# Design review: a nanobody against ribosomal protein bL21

The target is large ribosomal subunit protein bL21 from *Granulibacter bethesdensis*.

Target sequence: MFAVIRTGGKQYRVTPNAVLKVEKLEAEPGSTITFTDVLAVGGEGNLTIGAPVVAGASVTATVIAQDRLDKIVVFKKRRRQNSRRKNGHRQHVTVLRVGDIVAA

Starting nanobody, numbered sequentially along the chain: QVQLVEYGGGSVQAGGYLRLSCVASGSDDSIYYGGWYRQAPGKERELVASIYGGDGTEYADSVKGRFTISRDNAKNTVYLQMNSLKPEDTAVYYCAALFRDDMGEAYWGQGTQVTVSS

Co-folded model of the target and the binder:
Amino acid sequence: MFAVIRTGGKQYRVTPNAVLKVEKLEAEPGSTITFTDVLAVGGEGNLTIGAPVVAGASVTATVIAQDRLDKIVVFKKRRRQNSRRKNGHRQHVTVLRVGDIVAA
Amino acid sequence: QVQLVEYGGGSVQAGGYLRLSCVASGSDDSIYYGGWYRQAPGKERELVASIYGGDGTEYADSVKGRFTISRDNAKNTVYLQMNSLKPEDTAVYYCAALFRDDMGEAYWGQGTQVTVSS
């Protein structure tokens, strides 16, 4: 069984026990988050596509860590014109382990 | 192109040992999260062991005291030392990894068969 969830403006295909990094979410390590923006649920020849979400479907996940990427996200930082793009600090992320996928 | 390849699977008698290796290629980045999972026929893939952050580890209750996860980031490799193997450990073992600067889902290996005969 898999699901497609939307969080932080991005879509992620997830399966039970999968680990992923997503855009920062406000939650403490060890806590559980429930995603209801489930765009699809499927597996073994079955597929339910949301319009835009699958009503009643949910995905739970446990927060493993709140962290930052090592690399600095910058645009045009030195030898070019001044840039008003992404700033020069490290992007914050949340590391999750997927728990249950509930089909509607 | 990131690829994970598992090595070290095979057949062994109960009470034996195996050491699995998961070698990552195609990335300049270091492994942030490494995990070993297994899937027996007709069952969901389950977490066996994981290593993350500064050296935090997590083990399934069924393998505590018998299996040890470790990593070598200079070689982009995650290891699983499996001791005191039981027939119940028979499964396909998969490696999963997240790299320090990558976003999204973990990469998965193709799997390696471990068979423990009584």

All structures and binding changes here are computed from predicted interfaces, not measured.

## Step 1: Gly104 to Trp

The binder's Gly104, in CDR3, forms a backbone-to-backbone hydrogen bond with target Lys21. Trp renders the binder less sticky in the prediction, so the starting design remains the baseline. The variant cannot be placed reliably. A bulky ring probably fits poorly where the two backbones run so close.

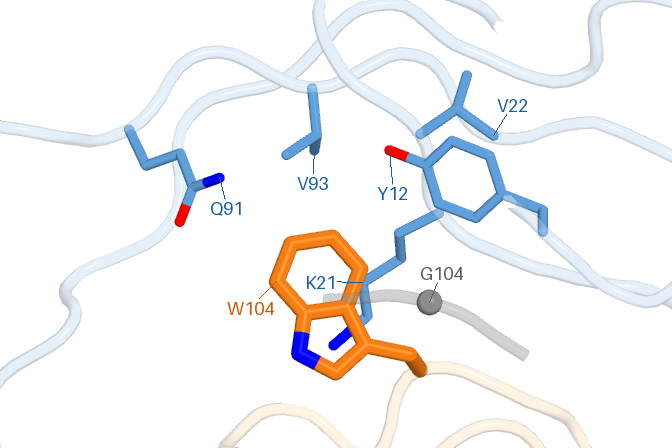
Gly104 to Trp near target Tyr12, Lys21 and Val22, with the old side chain gray, the new one orange and target residues blue. Throughout, dashed lines are the polar contacts of just the one model drawn; a bond that most other predictions lack is treated as absent in the text.

## Step 2: Glu58 to Asp, Leu98 to Gly

The binder's Glu58, in CDR2, makes a salt bridge with target Arg97, while its CDR3 Leu98 rests against target Val19, Leu20 and Lys21. With both replacements, the binder is predicted to roughly match the baseline, which stays. Neither new residue keeps a lasting contact. New contacts elsewhere, with target Thr15, Ala18 and Ala65, may compensate.

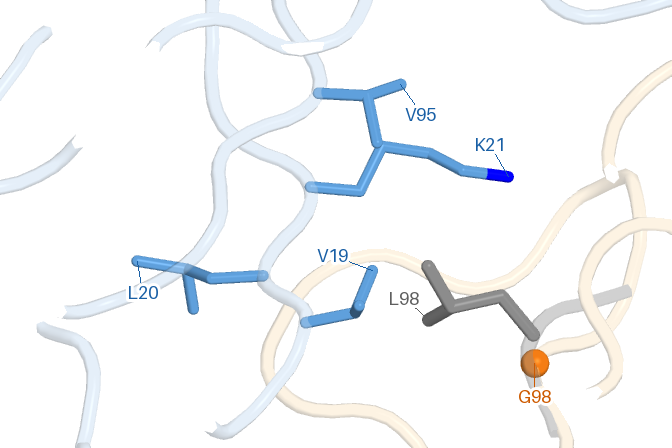
Leu98 to Gly beside target Val19, Leu20 and Lys21.

## Step 3: Leu98 to Tyr, Phe99 to Leu

The binder's Leu98 lies against target residues 19 to 21, and its Phe99 bonds through the backbone to target Lys21. The model suggests that the pair leaves affinity far lower than before. No dependable binding position emerges. Tyr may crowd the strand, but the two effects cannot be separated.

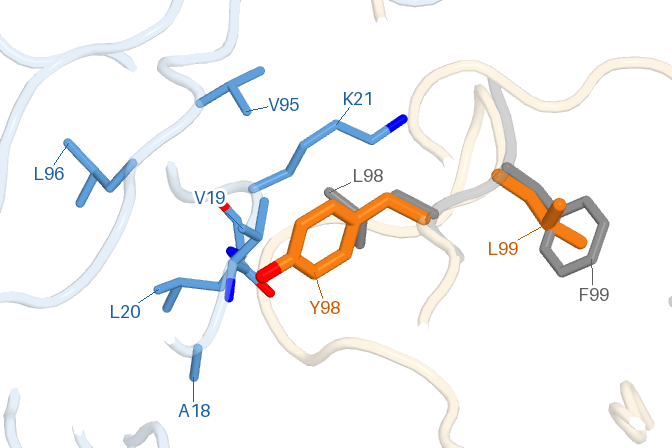
Leu98 to Tyr and Phe99 to Leu, laid onto the earlier pose near target Val19, Leu20 and Lys21.

## Step 4: Asp102 to Asn

The binder's Asp102, in CDR3, has a backbone hydrogen bond to target Lys21. Asn weakens predicted binding and leaves the placement uncertain. Since Asn is nearly the same size, the lost negative charge near that lysine may matter.

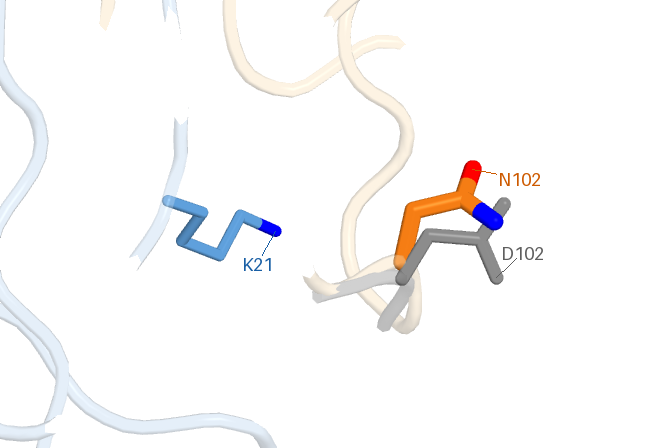
Asp102 to Asn beside target Lys21.

## Step 5: Asp101 to Asn, Glu105 to Val

In the binder's CDR3, Asp101 touches target loop residues Asp70 and Lys71 and bonds to both backbones, while Glu105 leans on target Arg13. The pair renders the binder stickier in the model and becomes the baseline. Asn101 keeps both contacts and the bond to Asp70, and Val105 meets target Leu20. Removing a negative charge beside Asp70 and adding a hydrophobic contact could each help.

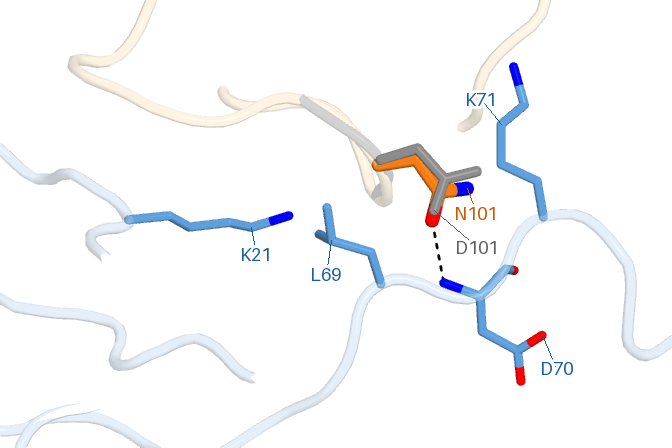
Asp101 to Asn beside target Leu69, Asp70 and Lys71.

## Step 6: Tyr32 to Phe, Phe99 to Arg

The binder's Tyr32, in CDR1, contacts target Lys21 and Val95, and its Phe99 has the backbone bond to Lys21. With both replaced, the binder is predicted to fall far short of the baseline. The model finds no trustworthy arrangement. A positive charge near Lys21 could be responsible, as could the missing Tyr hydroxyl.

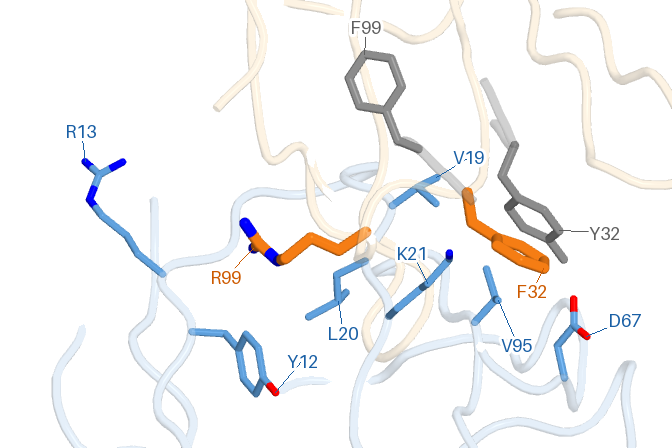
Tyr32 to Phe and Phe99 to Arg, laid onto the earlier pose near target Lys21, Asp67 and Val95.

## Step 7: Asp28 to Ile

The binder's Asp28, in CDR1, has no persistent contact with the target. The model suggests that Ile lowers affinity. Ile makes no regular contact either, so the contacts do not explain the loss.

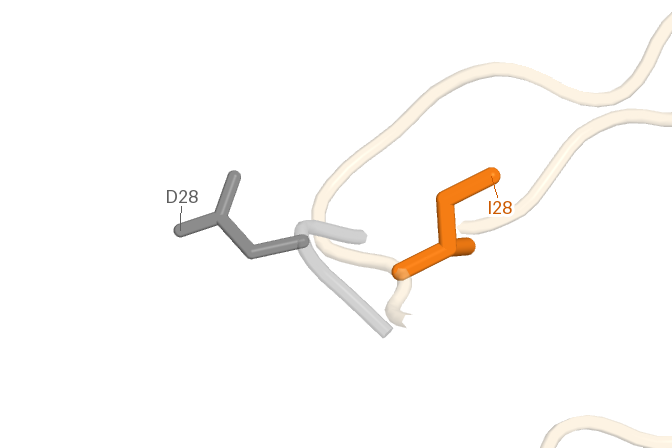
Asp28 to Ile, with no target residue close enough to draw.

## Step 8: Tyr32 to Glu, Tyr52 to Trp

The binder's Tyr32 sits against target Lys21 and Val95, and its CDR2 Tyr52 against target Ile64. Together the replacements greatly weaken predicted binding. Trp52 still reaches Ile64. Glu32 gains a salt bridge to Lys21 but lies near the like-charged target Asp67, which loses its salt bridge with binder Arg100. Repulsion and lost aromatic packing plausibly outweigh the new ion pair, though Trp may contribute.

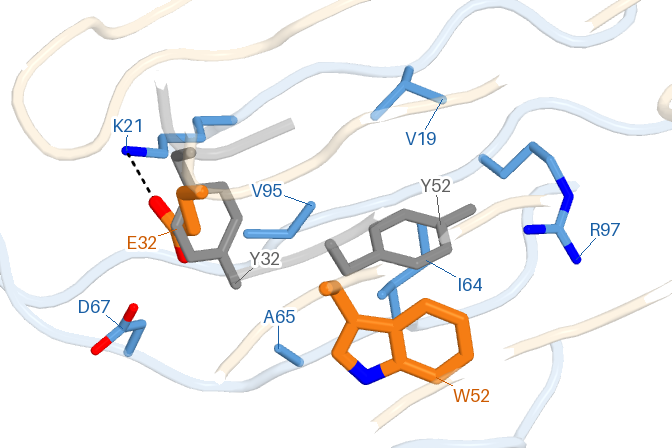
Tyr32 to Glu and Tyr52 to Trp near target Lys21, Ile64 and Asp67.

## Step 9: Leu98 to Pro

In this baseline, the binder's Leu98 touches target Leu20 and Lys21. Pro renders the binder far less sticky in the prediction, and its position on the target becomes unclear. Because Gly was tolerated in step 2, the likely cause is proline's constrained backbone distorting the base of CDR3, more than the loss of Leu.

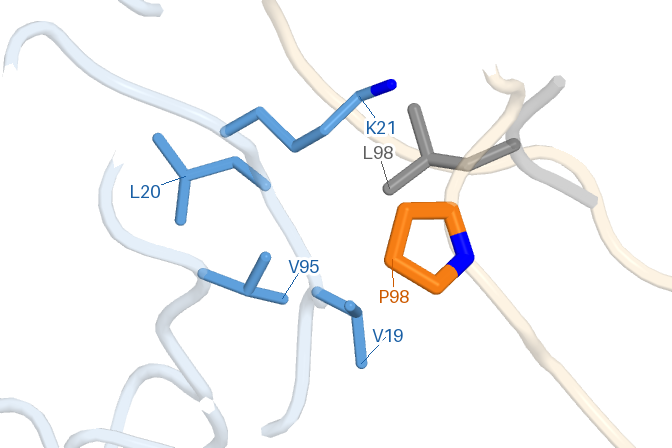
Leu98 to Pro beside target Val19, Leu20 and Lys21.

## Step 10: Asp102 to Glu, Met103 to Ile

The binder's Asp102 has its backbone bond to target Lys21, and its Met103 spans target Lys21, Val22, Leu69 and Val93. With the pair in place, the binder is predicted to outperform the baseline and replaces it. Glu102 keeps the charge but only grazes Lys21 and Leu69. Ile103 settles against target Tyr12, Gln91 and Val93, and binder Tyr52 reaches target Val19. The branched Ile may suit this largely nonpolar patch, although neither replacement is tested alone.

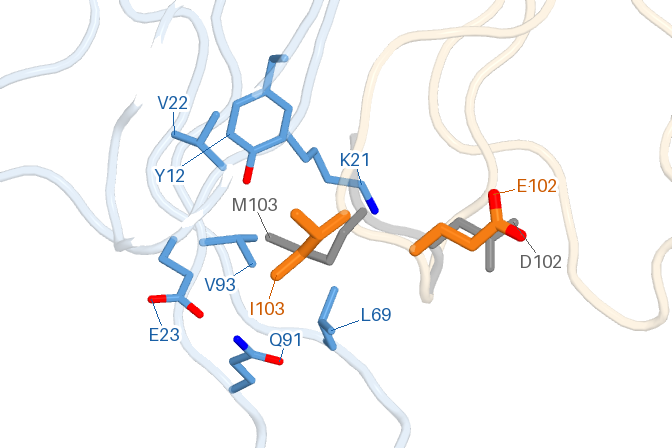
Met103 to Ile and Asp102 to Glu near target Tyr12, Lys21, Gln91 and Val93.

## Step 11: Ala106 to Gln

The binder's Ala106, in CDR3, pairs backbone to backbone with target Val19. The model suggests that Gln raises affinity, and it joins the baseline. Gln106 keeps that bond, adds another to the Val19 backbone and lies against target Ala18 and Val19. Binder Tyr33 and Ser50 gain hydrogen bonds to target Arg97, while binder Tyr52 leaves Val19. The amide probably secures the strand pairing.

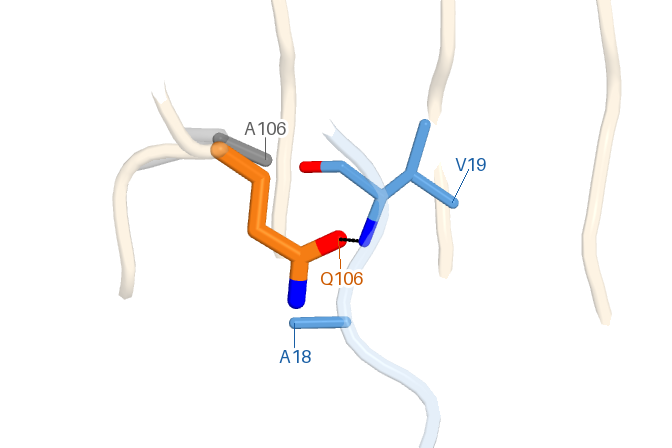
Ala106 to Gln beside target Ala18 and Val19.

## Step 12: Gln106 to Leu

The binder's Gln106 touches target Ala18 and Val19 and bonds twice to the latter. Leu weakens predicted binding. It preserves the packing but loses both bonds, and binder Tyr33 and Ser50 release target Arg97. Bulk alone seems insufficient here.

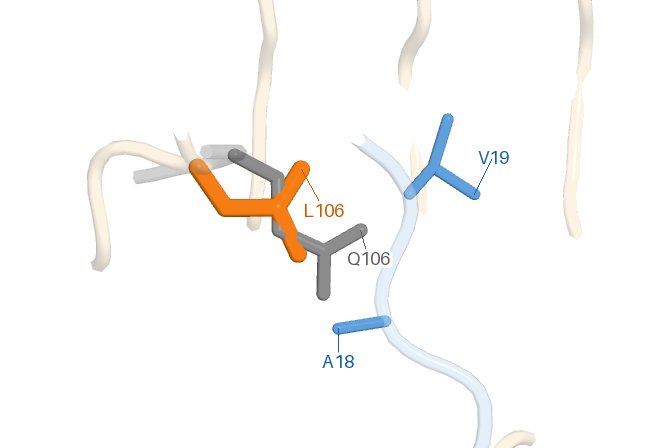
Gln106 to Leu beside target Ala18 and Val19.

## Step 13: Val105 to Glu

The binder's Val105 now nestles against target Tyr12 and Leu20. Restoring Glu renders the binder less sticky in the model. Glu bonds to target Thr15 and touches target Ala18, and binder Tyr37 gains a bond to target Arg97. These apparently cannot repay the lost hydrophobic packing, which supports a role for Val in step 5.

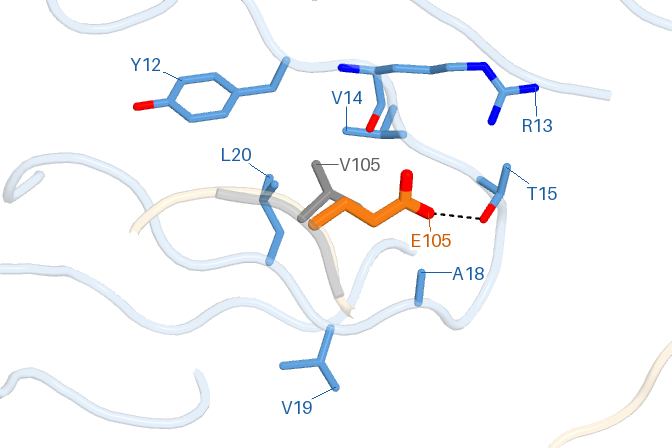
Val105 to Glu near target Tyr12, Thr15, Ala18 and Leu20.

## Step 14: Tyr33 to His, Leu98 to Ala

The binder's Tyr33, in CDR1, touches target Val19 and bonds to target Arg97, while its Leu98 covers target Val19 and Leu20. With both replaced, the binder is predicted to underperform the baseline by a wide margin. No reliable complex results. Shrinking two side chains around Val19 may remove too much support, but neither can be blamed alone.

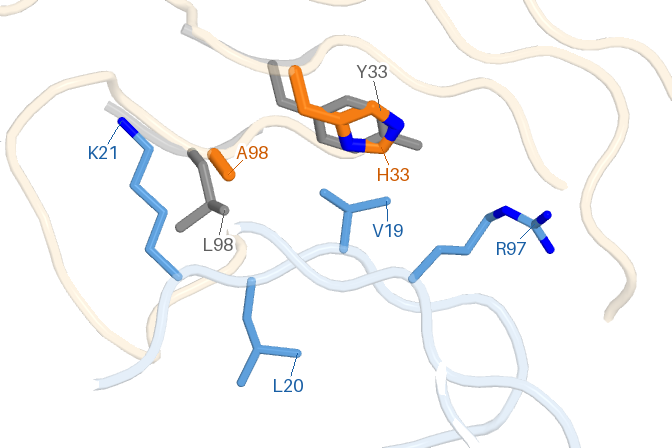
Leu98 to Ala and Tyr33 to His near target Val19, Leu20 and Arg97.

## Step 15: Leu98 to Ile, Gln106 to His

The binder's Leu98 contacts target Val19 and Leu20, and its Gln106 touches target Ala18 and bonds twice to Val19. The model suggests that the pair leaves affinity lower. Both new residues retain the packing, but His106 keeps only the backbone-to-backbone bond. Binder Tyr33, Ser50 and Tyr52 all lose their bonds to target Arg97. The resemblance to step 12 points to the missing amide, without clearing Ile98.

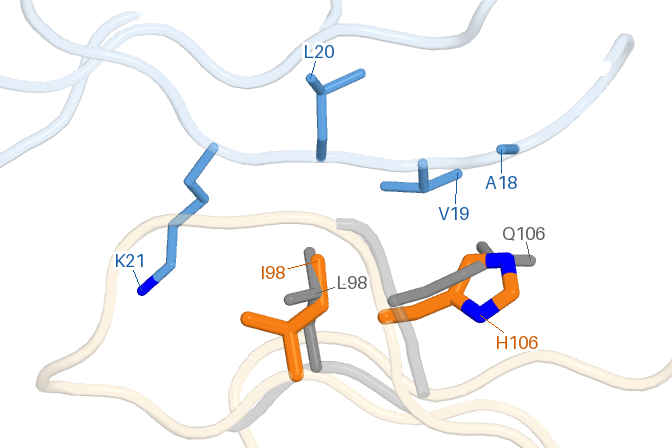
Gln106 to His and Leu98 to Ile beside target Ala18, Val19 and Leu20.

## Step 16: Asn101 to Trp, Ile103 to Val

The binder's Asn101 touches target Asp70 and bonds to its backbone, while its Ile103 contacts target Tyr12, Val22, Gln91 and Val93. The replacements weaken predicted binding. Trp101 keeps the bond and meets target Ile72, Val103 shifts to target Lys10 and Lys21, and binder Arg100 loses its salt bridge to Asp70. The loop appears displaced, by either replacement or both.

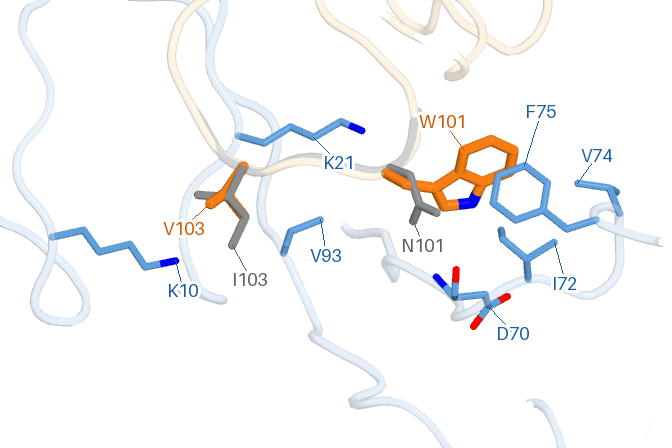
Ile103 to Val and Asn101 to Trp near target Lys10, Lys21, Asp70 and Ile72.

## The resulting design

The best design is the step 11 baseline, carrying Asp101 to Asn, Asp102 to Glu, Met103 to Ile, Glu105 to Val and Ala106 to Gln. It is predicted to bind far better than the start, with a confidently modelled interface.

Final sequence: QVQLVEYGGGSVQAGGYLRLSCVASGSDDSIYYGGWYRQAPGKERELVASIYGGDGTEYADSVKGRFTISRDNAKNTVYLQMNSLKPEDTAVYYCAALFRNEIGVQYWGQGTQVTVSS

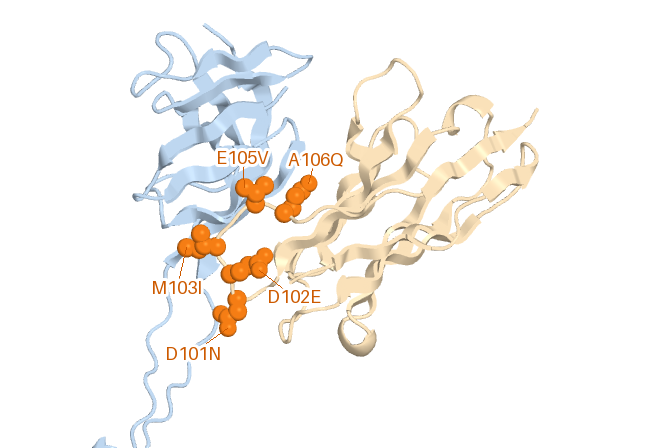
The whole final complex, with the target pale blue, the binder pale orange and the changed side chains as orange spheres.

## What this target wants

The predictions favor a CDR3 whose backbone bonds to the target strand at Val19 and Lys21. On the binder, that means Gly at 104 and Gln at 106, whose amide appears to add a bond. They also favor branched hydrophobic residues at 103 and 105: Ile against target Tyr12, Val22 and Val93, and Val against target Tyr12 and Leu20.

At target Asp70, the preferred design uses binder Arg100 for a salt bridge and a neutral Asn101. Binder position 102 seems best kept acidic. Binder Tyr32, Tyr33 and Tyr52 cover target Val95, Val19 and Ile64 respectively, and the last two join binder Ser50 in bonding to target Arg97.

In the binder, the predictions argue against Pro98, Trp104, Asn102, Glu105, Leu106 and Ile28. Replacing Tyr32, Tyr33 or Phe99 also looks risky, though that evidence comes only from paired replacements.